Researcher: The target is 2-amino-4-hydroxy-6-hydroxymethyldihydropteridine diphosphokinase from Chromatiaceae: MKDYYIGLGCNLNPARGTRAMLEALLDLAPEIGISRIVATAPVGVVTDALYYNAVVRLRSPEEPATLKTRLIAIETRLGRNRDRCGRACPELPADLDILCCLTPGAHPVLADLPPEPFFQPLILELWAALGLRLPCSPLPVATGIPLLVHGQCCGLQTVFAFHVPACRAVGAARWLSG

The starting design is a 72-residue minibinder: NGKTIEELGEELIPFIKKTKKENNFKAEKFDEDRFYDLSDQGIDEFVKNNGLSLDEKIKLMKYFVDEILRAQ

Structure prediction before any mutation:
């Protein structure tokens, strides 16, 4: 069993794209940790062409190469065309990238920190919410973006145990188990 | 703009209906599917037209999530 940390990125219909990636990851594991969902822009953000980014913790017994194959299949199903995307293809309908992998109960080290500056605040906050010792000081996190996934809100704050409700006919039970 | 998030949220629904030309838009209830249409397409035009910031956009998204959850 391994704790995988997966970086999410989407700039094409980013609310729908992010929901779809989270639903697909919940098909792989019944419970995941979800960081805040943040809007990322490299320069003076206007509302156009924003990325949504998040980090997911997913537990799996599979080796990294096997999980990577599953993540590529999800990206392809969600409309990513790796084989035909040229240099001038700015659209990213789904990006699912393994950032690091920890043995259960292990504390992260600096080498586990992803190099992308937009993932660093998110994964640090998620590690803190999981009770792990941080390899460096926490970083400020942007305002979270709320989404609804299986009728449950995520994205505003880190949720270390987000899961699919056992029964859709019992809506109140869904909220109590979240 | 001196409007509250609630006032902006109440203006946004009829703006979306008008902008989308209400093509078979028959839902009396604002639901999760409409939230995603709003979030990816509708809010951006409204935000530009009213000079709203990214933070104000996020507050509008939260307003609609809260309304959907309250209606459940």
């Amino acid at each position: 069993m391994k704790d995988y940390y997966i970086g999410l990125g989407c700039n094409l219909n980013p609310a729908r794209g992010t929901r779809a990636m989270l639903e697909a990851l919940l098909d792989l594991a019944p419970e995941i940790g979800i960081s805040r969902i943040v809007a990322t822009a490299p320069v003076g953000v206007v509302t156009d062409a924003l990325y949504y980014n998040a980090v997911v913790r997913l537990r799996s017994p599979e080796e990294p190469a096997t999980l990577k194959t599953r993540l590529i299949a999800i990206e392809t199903r969600l409309g990513r065309n790796r084989d035909r995307c040229g240099r001038a293809c700015p659209e990213l309908p789904a990006d699912l990238d393994i950032l690091c992998c920890l043995t259960p109960g292990a504390h992260p080290v600096l080498a586990d920190l992803p190099p992308e500056p937009f993932f660093q605040p998110l994964i640090l906050e998620l590690w803190a919410a999981l009770g792990l010792r941080l390899p460096c000081s926490p970083l400020p996190v942007a305002t979270g973006i709320p989404l609804l996934v299986h009728g449950q809100c995520c994205g505003l704050q880190t949720v270390f145990a987000f899961h699919v409700p056992a029964c859709r006919a019992v809506g109140a039970a869904r909220w109590l188990s979240g | 703009n001196g409007k509250t998030i609630e006032e902006l949220g109440e203006e946004l629904i009829p703006f979306i209906k008008k902008t989308k030309k209400e093509n078979n838009f028959k839902a009396e209830k604002f639901d999760e599917d409409r939230f995603y249409d709003l979030s990816d397409q509708g809010i951006d035009e409204f935000v530009k037209n009213n000079g709203l910031s990214l933070d104000e956009k996020i507050k509008l998204m939260k307003y609609f999530v809260d309304e959907i959850l309250r209606a459940q």

How does it sit?

Modeller: Every structure and binding outcome here is a computed prediction, not an assay result. The binder's second helix meets a basic patch: Glu32 pairs with target Arg19, Asp37 pairs with target Arg16, and Tyr36 lies against both arginines. On the third helix, binder Ile58, Met61, Val65, Ile68 and Leu69 cover the largely hydrophobic target stretch from Thr143 to Leu148.

Researcher: Taking substitutions in the binder, is the Asp40→Ser variant predicted to bind worse?

Modeller: Yes, far worse. Asp40, on the second helix, touches target Asn13 and Ala15 and hydrogen-bonds to the backbone of Ala15 and Arg16. With serine, no reliable pose emerges. A carboxylate probably suits this basic helix end better than a short, neutral hydroxyl.

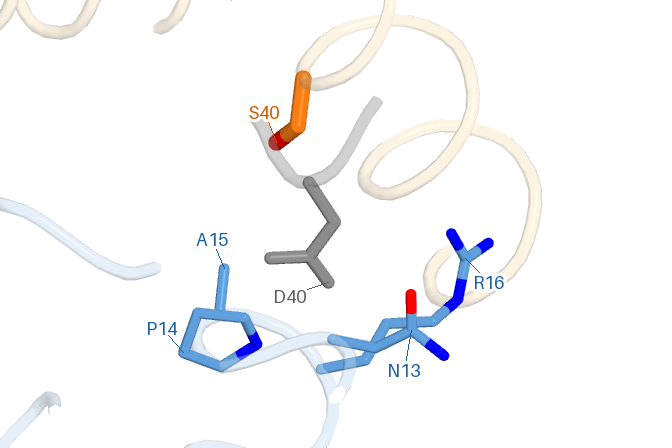
Asp40→Ser overlaid on the earlier pose near Asn13, Ala15 and Arg16, with the old side chain gray, the new one orange and target residues blue. Throughout, dashed lines are the polar contacts of just the one model drawn; the text counts only contacts that most of the models share.

Researcher: Classify the predicted effect of Met61→Pro on affinity: enhancing, neutral or detrimental?

Modeller: Strongly detrimental. Met61 rests on target Ile145 and Pro146, and the variant cannot be placed with confidence. Proline has little reach and no backbone amide hydrogen, so it likely both removes that packing and distorts the third helix.

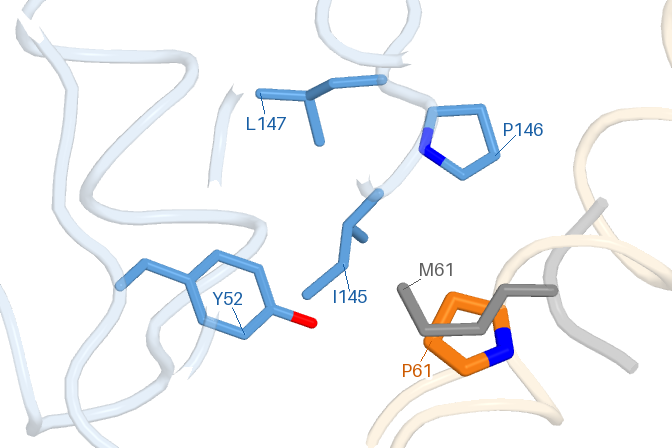
Met61→Pro with target Tyr52, Ile145, Pro146 and Leu147.

Researcher: How does Val65→Asp stack up against the parent sequence on predicted binding?

Modeller: Far behind it. Val65 nestles among target Pro146, Leu148 and Cys153, whereas the variant finds no dependable position. Burying a charge among nonpolar side chains is the likely cost.

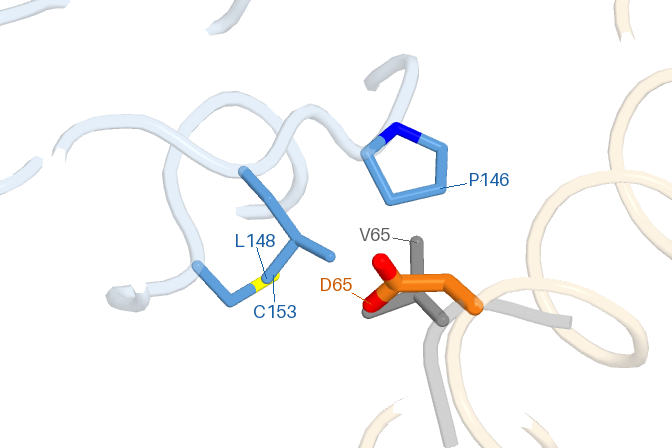
Val65→Asp overlaid on the earlier pose, with target Pro146, Leu148 and Cys153.

Researcher: True or false: Phe64→Trp is expected to favor binding.

Modeller: True, and the variant becomes the parent sequence. Phe64, on the third helix, has no consistent target contact, but the larger tryptophan reaches target Trp175. The pose shifts: binder Ile13 and Lys17 also meet Trp175, and Phe30 meets target Ala172. Binder Glu32 leaves Leu148, and Tyr36 leaves Ala15 and Arg16. The new packing around the target's tryptophan seems to outweigh those losses.

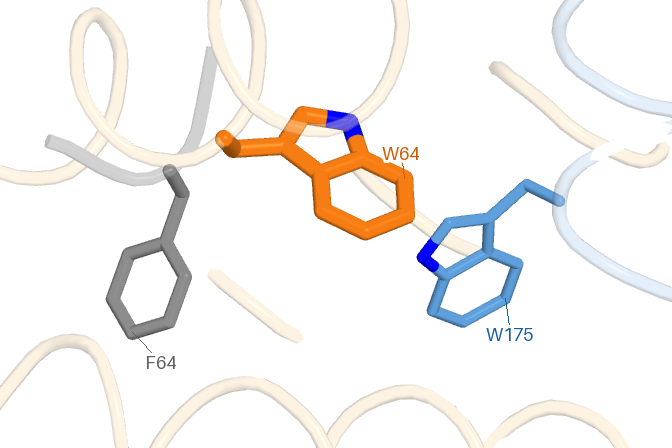
Phe64→Trp with target Trp175.

Researcher: Is Tyr36→Phe + Lys57→Arg expected to bind worse?

Modeller: Yes, much worse. Phe36 keeps the tyrosine's contacts with target Arg19 and Leu148 and adds Gly151. On the third helix, Lys57 only grazes target Tyr52, while arginine lies against Leu50. Elsewhere contacts are traded, with binder Lys17 losing Trp175 and Lys20 bonding to its backbone. This doesn't explain so large a drop, and neither substitution can be singled out.

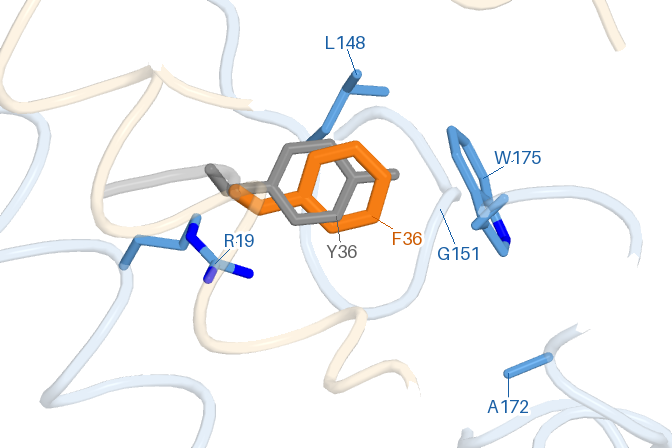
Tyr36→Phe with target Arg19, Leu148, Gly151, Ala172 and Trp175.

Researcher: Is Leu69→Gln predicted to be enhancing, neutral or detrimental?

Modeller: Neutral, so the parent sequence stays. Leucine contacts target Leu148, while glutamine merely brushes Cys153. Near the end of the third helix, this position may be peripheral enough to tolerate a polar side chain.

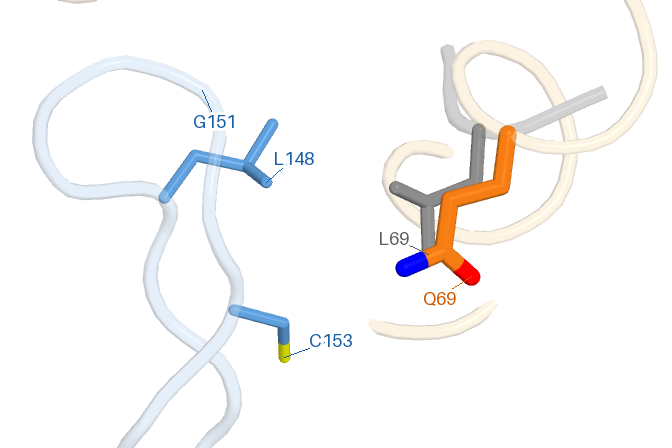
Leu69→Gln with target Leu148, Gly151 and Cys153.

Researcher: Where does Ala27→Val + Asp33→Glu stand against the parent sequence on modelled binding?

Modeller: Far behind it. Ala27, in a binder loop, skims target Leu176, and Asp33, on the second helix, sits near the like-charged target Glu23. The variant has no trustworthy pose. Valine might crowd the loop, or glutamate might bring the negative charges closer, but the effects cannot be separated.

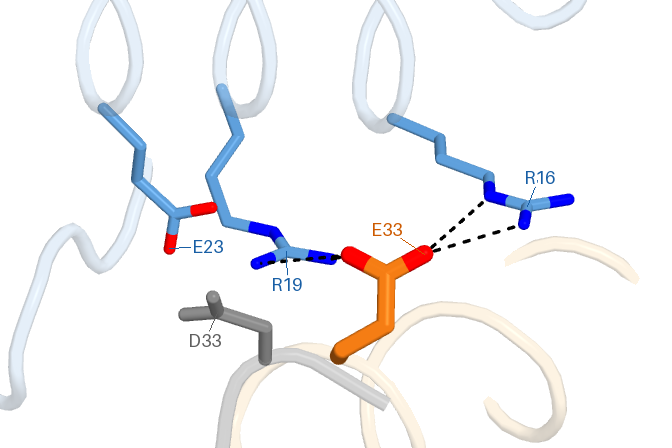
Asp33→Glu with target Arg16, Arg19 and Glu23.

Researcher: True or false: Asp40→Lys + Leu69→Met is predicted to favor binding.

Modeller: False; it is predicted to disfavor it heavily. In the parent sequence, Asp40 touches target Ala15 and forms a salt bridge with Arg19, while Leu69 touches Leu148. The variant has no settled placement. Since position 69 tolerates glutamine, a positive charge facing Arg19 is the likelier problem, though neither substitution appears alone.

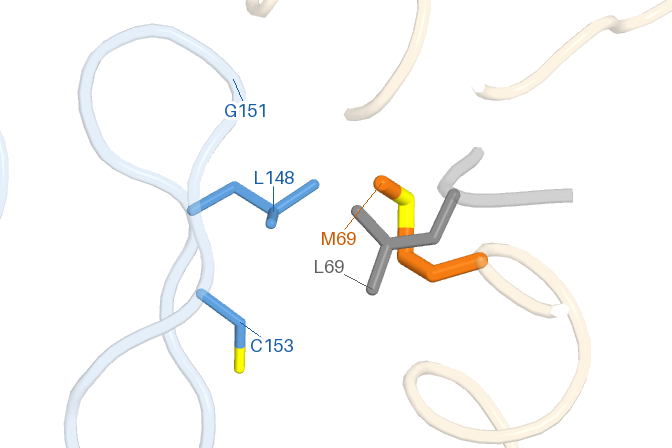
Leu69→Met with target Leu148, Gly151 and Cys153.

Researcher: Is Lys62→Leu going to bind worse, as modelled?

Modeller: Yes, far worse. Lys62, on the third helix, makes only glancing contact with target Pro146 and Leu156, yet leucine leaves the pose uncertain. Such light contacts don't account for that.

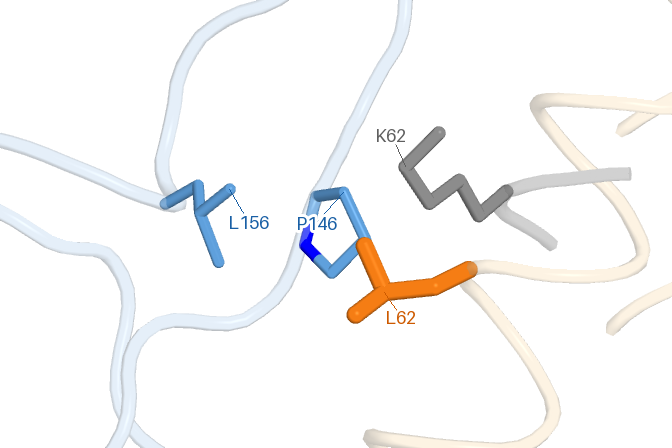
Lys62→Leu with target Pro146 and Leu156.

Researcher: Classify Tyr36→Lys + Met61→Tyr for predicted affinity.

Modeller: Severely detrimental. Tyr36 lies against target Arg19 and Leu148, and Met61 against Ile145 and Pro146; the variant yields no convincing arrangement. Lysine could repel Arg19, and a rigid ring could fit poorly where flexible methionine sits. Either or both may be responsible.

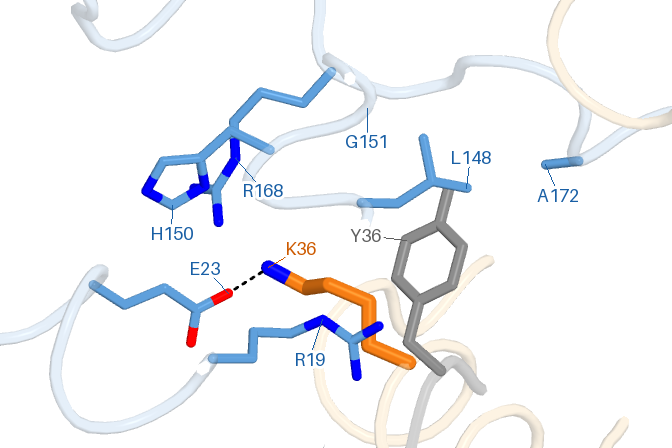
Tyr36→Lys with target residues including Arg19, Glu23 and Leu148.

Researcher: How does Ile58→Leu compare with the parent sequence on predicted binding?

Modeller: It falls far behind. Ile58 presses against target Ile145, and with leucine no firm pose is found. The two are equally large and similarly hydrophobic, so the position of the branch probably matters here.

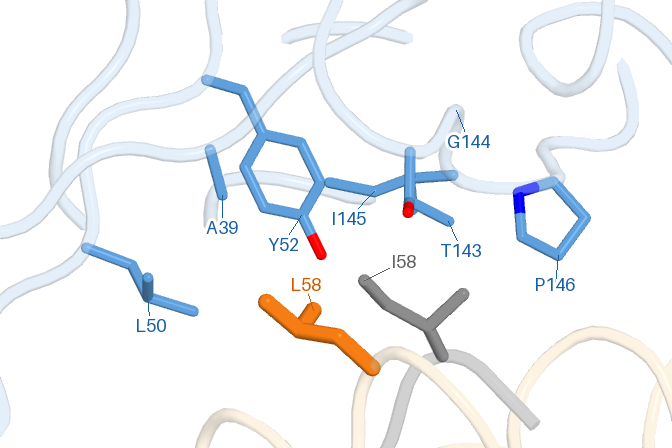
Ile58→Leu with target residues including Thr143, Ile145 and Pro146.

Researcher: True or false: Lys18→Gln is expected to favor binding.

Modeller: True, and it is carried into the parent sequence. Neither lysine nor glutamine at this first-helix position touches the target consistently, so contacts don't explain the gain. Any effect of removing the charge is presumably indirect.

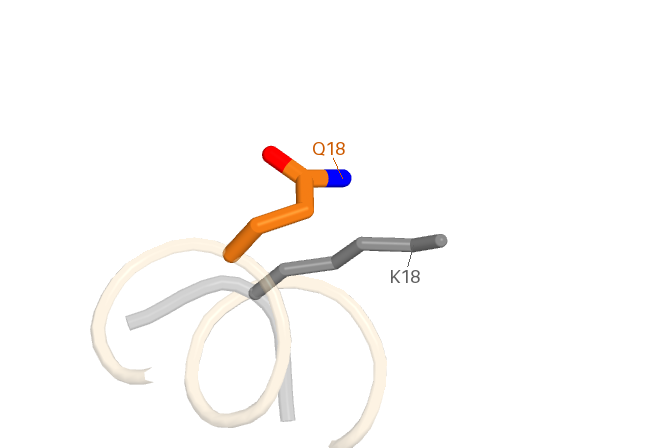
Lys18→Gln, with no target residue near enough to draw.

Researcher: Is Lys17→Leu + Glu32→Arg predicted to bind worse?

Modeller: Yes, worse. Leu17, like the lysine, touches target Trp175. Glu32 by now forms a salt bridge with target Arg168, which arginine gives up for contacts with His150 and Val170. Binder Lys20 and Tyr36 gain hydrogen bonds to the target backbone, while Ala71 loses Gly171. The charge reversal is a plausible cause, but it isn't isolated.

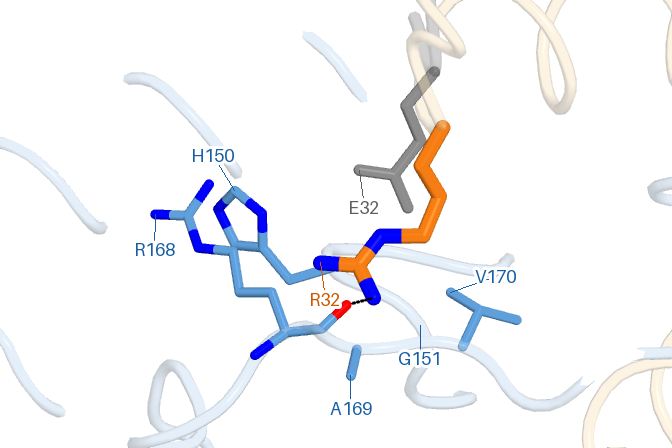
Glu32→Arg with target His150, Arg168 and Val170.

Researcher: Is the computed effect of Lys57→Ala enhancing, neutral or detrimental?

Modeller: Strongly detrimental. Lys57 has only marginal contact with target Tyr52, yet the alanine variant lacks a reliable pose. The contacts offer no explanation. The earlier variant with arginine here also fares badly, although it carries a second substitution.

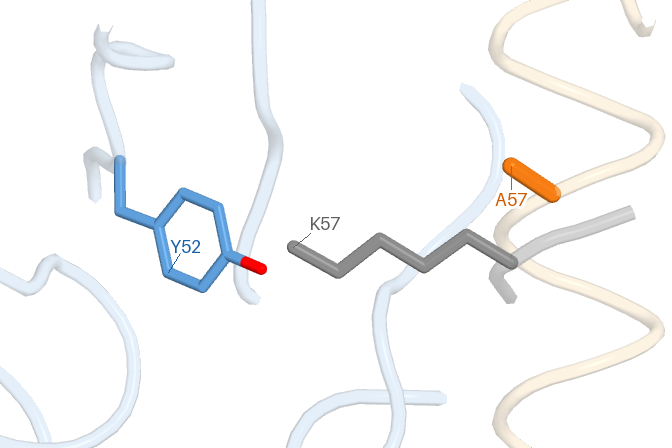
Lys57→Ala with target Tyr52.

Researcher: How does Lys20→Ile + Asp40→Glu stack up on predicted binding?

Modeller: Ahead of the parent sequence, which it replaces. On the first helix, Lys20 hardly reaches target Leu176, whereas isoleucine sits against it, a natural hydrophobic pairing. Glu40 keeps both the Ala15 contact and the Arg19 salt bridge, consistent with a preference for an acid here. Binder Lys17 gains a hydrogen bond to the backbone of target Trp175, and Gln72 to that of Val170 and Gly171. The credit belongs to the pair.

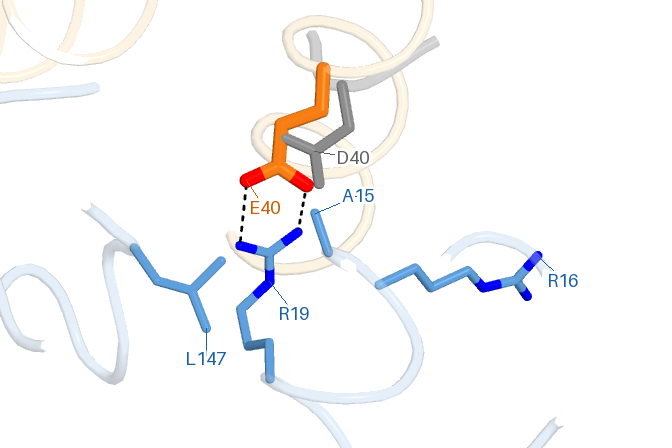
Asp40→Glu with target Ala15, Arg16, Arg19 and Leu147.

Researcher: True or false: Ile58→Ala is predicted to favor binding.

Modeller: False; it is predicted to disfavor it. Ile58 covers target Thr143 and Ile145, while alanine only skims the stretch from Thr143 to Pro146. Binder Asp55 gains a hydrogen bond to Thr143, but Asp37 loses its Arg19 salt bridge and Trp64 loses Leu148. Alanine likely underfills the site. Leucine's larger setback suggests that shape counts as well as bulk.

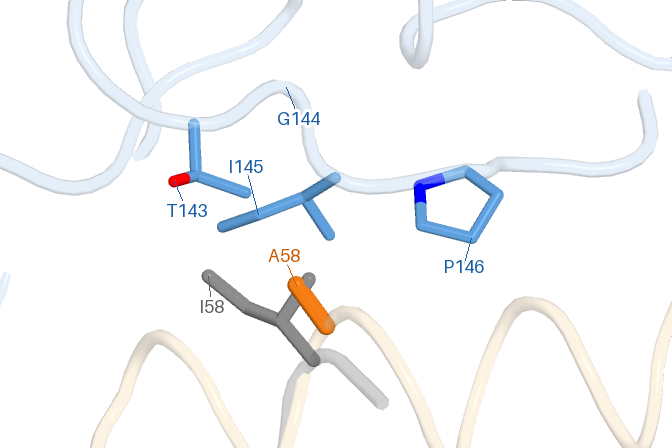
Ile58→Ala with target Thr143, Gly144, Ile145 and Pro146.

Researcher: Is Ala71→Gly expected to bind worse?

Modeller: Yes, worse. Ala71, late in the third helix, fits against target Gly171, Arg174 and Trp175; glycine offers only a backbone hydrogen bond to Arg174. Binder Glu67 and Gln72 also lose hydrogen bonds to Trp175 and Val170. Removing the methyl group probably costs packing and loosens the helix end.

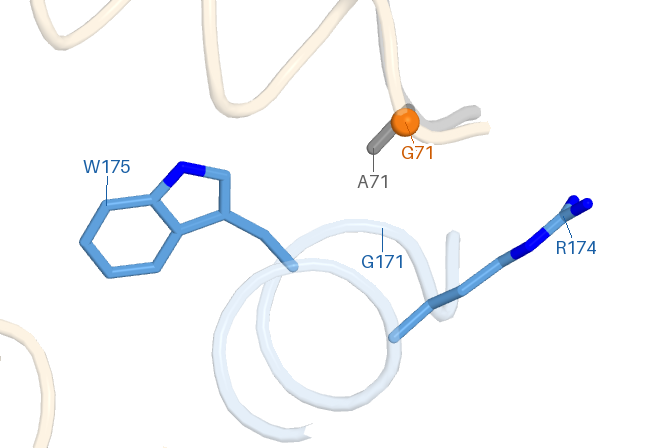
Ala71→Gly with target Gly171, Arg174 and Trp175.

Researcher: Classify the predicted effect of Ile16→Gln + Leu54→Tyr.

Modeller: Detrimental. Gln16 still touches target Trp175, but is more polar than isoleucine. On the third helix, Leu54 contacts target Ala39 and Leu50, while tyrosine keeps only Ala39. Binder Ile13 and Lys17 lose interactions with Trp175, and Phe30 replaces Phe25 against Leu176. Poorer hydrophobic fit at either site could be the cause.

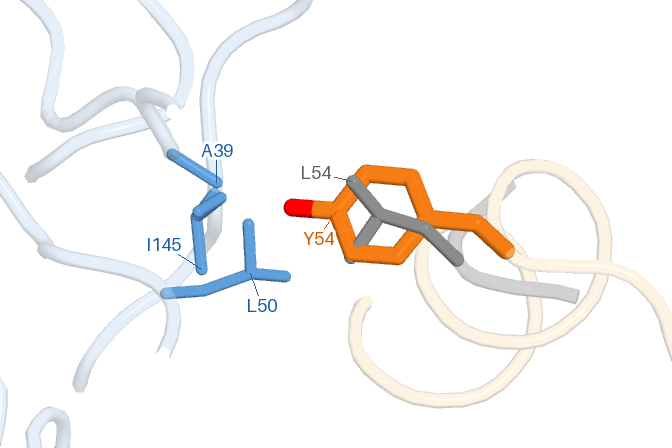
Leu54→Tyr with target Ala39, Leu50 and Ile145.

Researcher: Which design comes out best overall?

Modeller: The one carrying Lys18→Gln + Lys20→Ile + Asp40→Glu + Phe64→Trp. It is predicted to bind far better than the start, with a confidently modelled interface.

Its sequence is: NGKTIEELGEELIPFIKQTIKENNFKAEKFDEDRFYDLSEQGIDEFVKNNGLSLDEKIKLMKYWVDEILRAQ

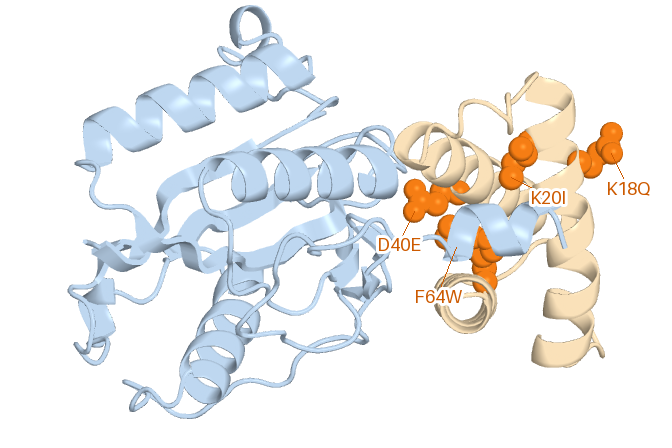
The final complex, with the target pale blue, the binder pale orange and side chains that differ from the start as orange spheres.

Researcher: What does this target want from a binder?

Modeller: The predictions favor a hydrophobic cradle for target Trp175 and Leu176, built from binder Trp64, Ile13, Ile16, Ile20, Phe25, Phe35 and Ile68, with a small alanine at 71. Along target Thr143 to Leu148, they favor closely fitting nonpolar side chains: isoleucine at binder position 58, methionine at 61 and valine at 65. At target Arg19, they favor acids at binder positions 37 and 40, with Tyr36 alongside, though the evidence for that tyrosine comes from paired substitutions.

Binder position 69 tolerates glutamine, and 18 prefers it to lysine. Lys57 and Lys62 are best retained despite their modest contacts. The predictions argue against burying a charge at 65, putting proline or glycine into the third helix, reshaping position 58 and, more tentatively, pointing positive side chains at the target's arginines.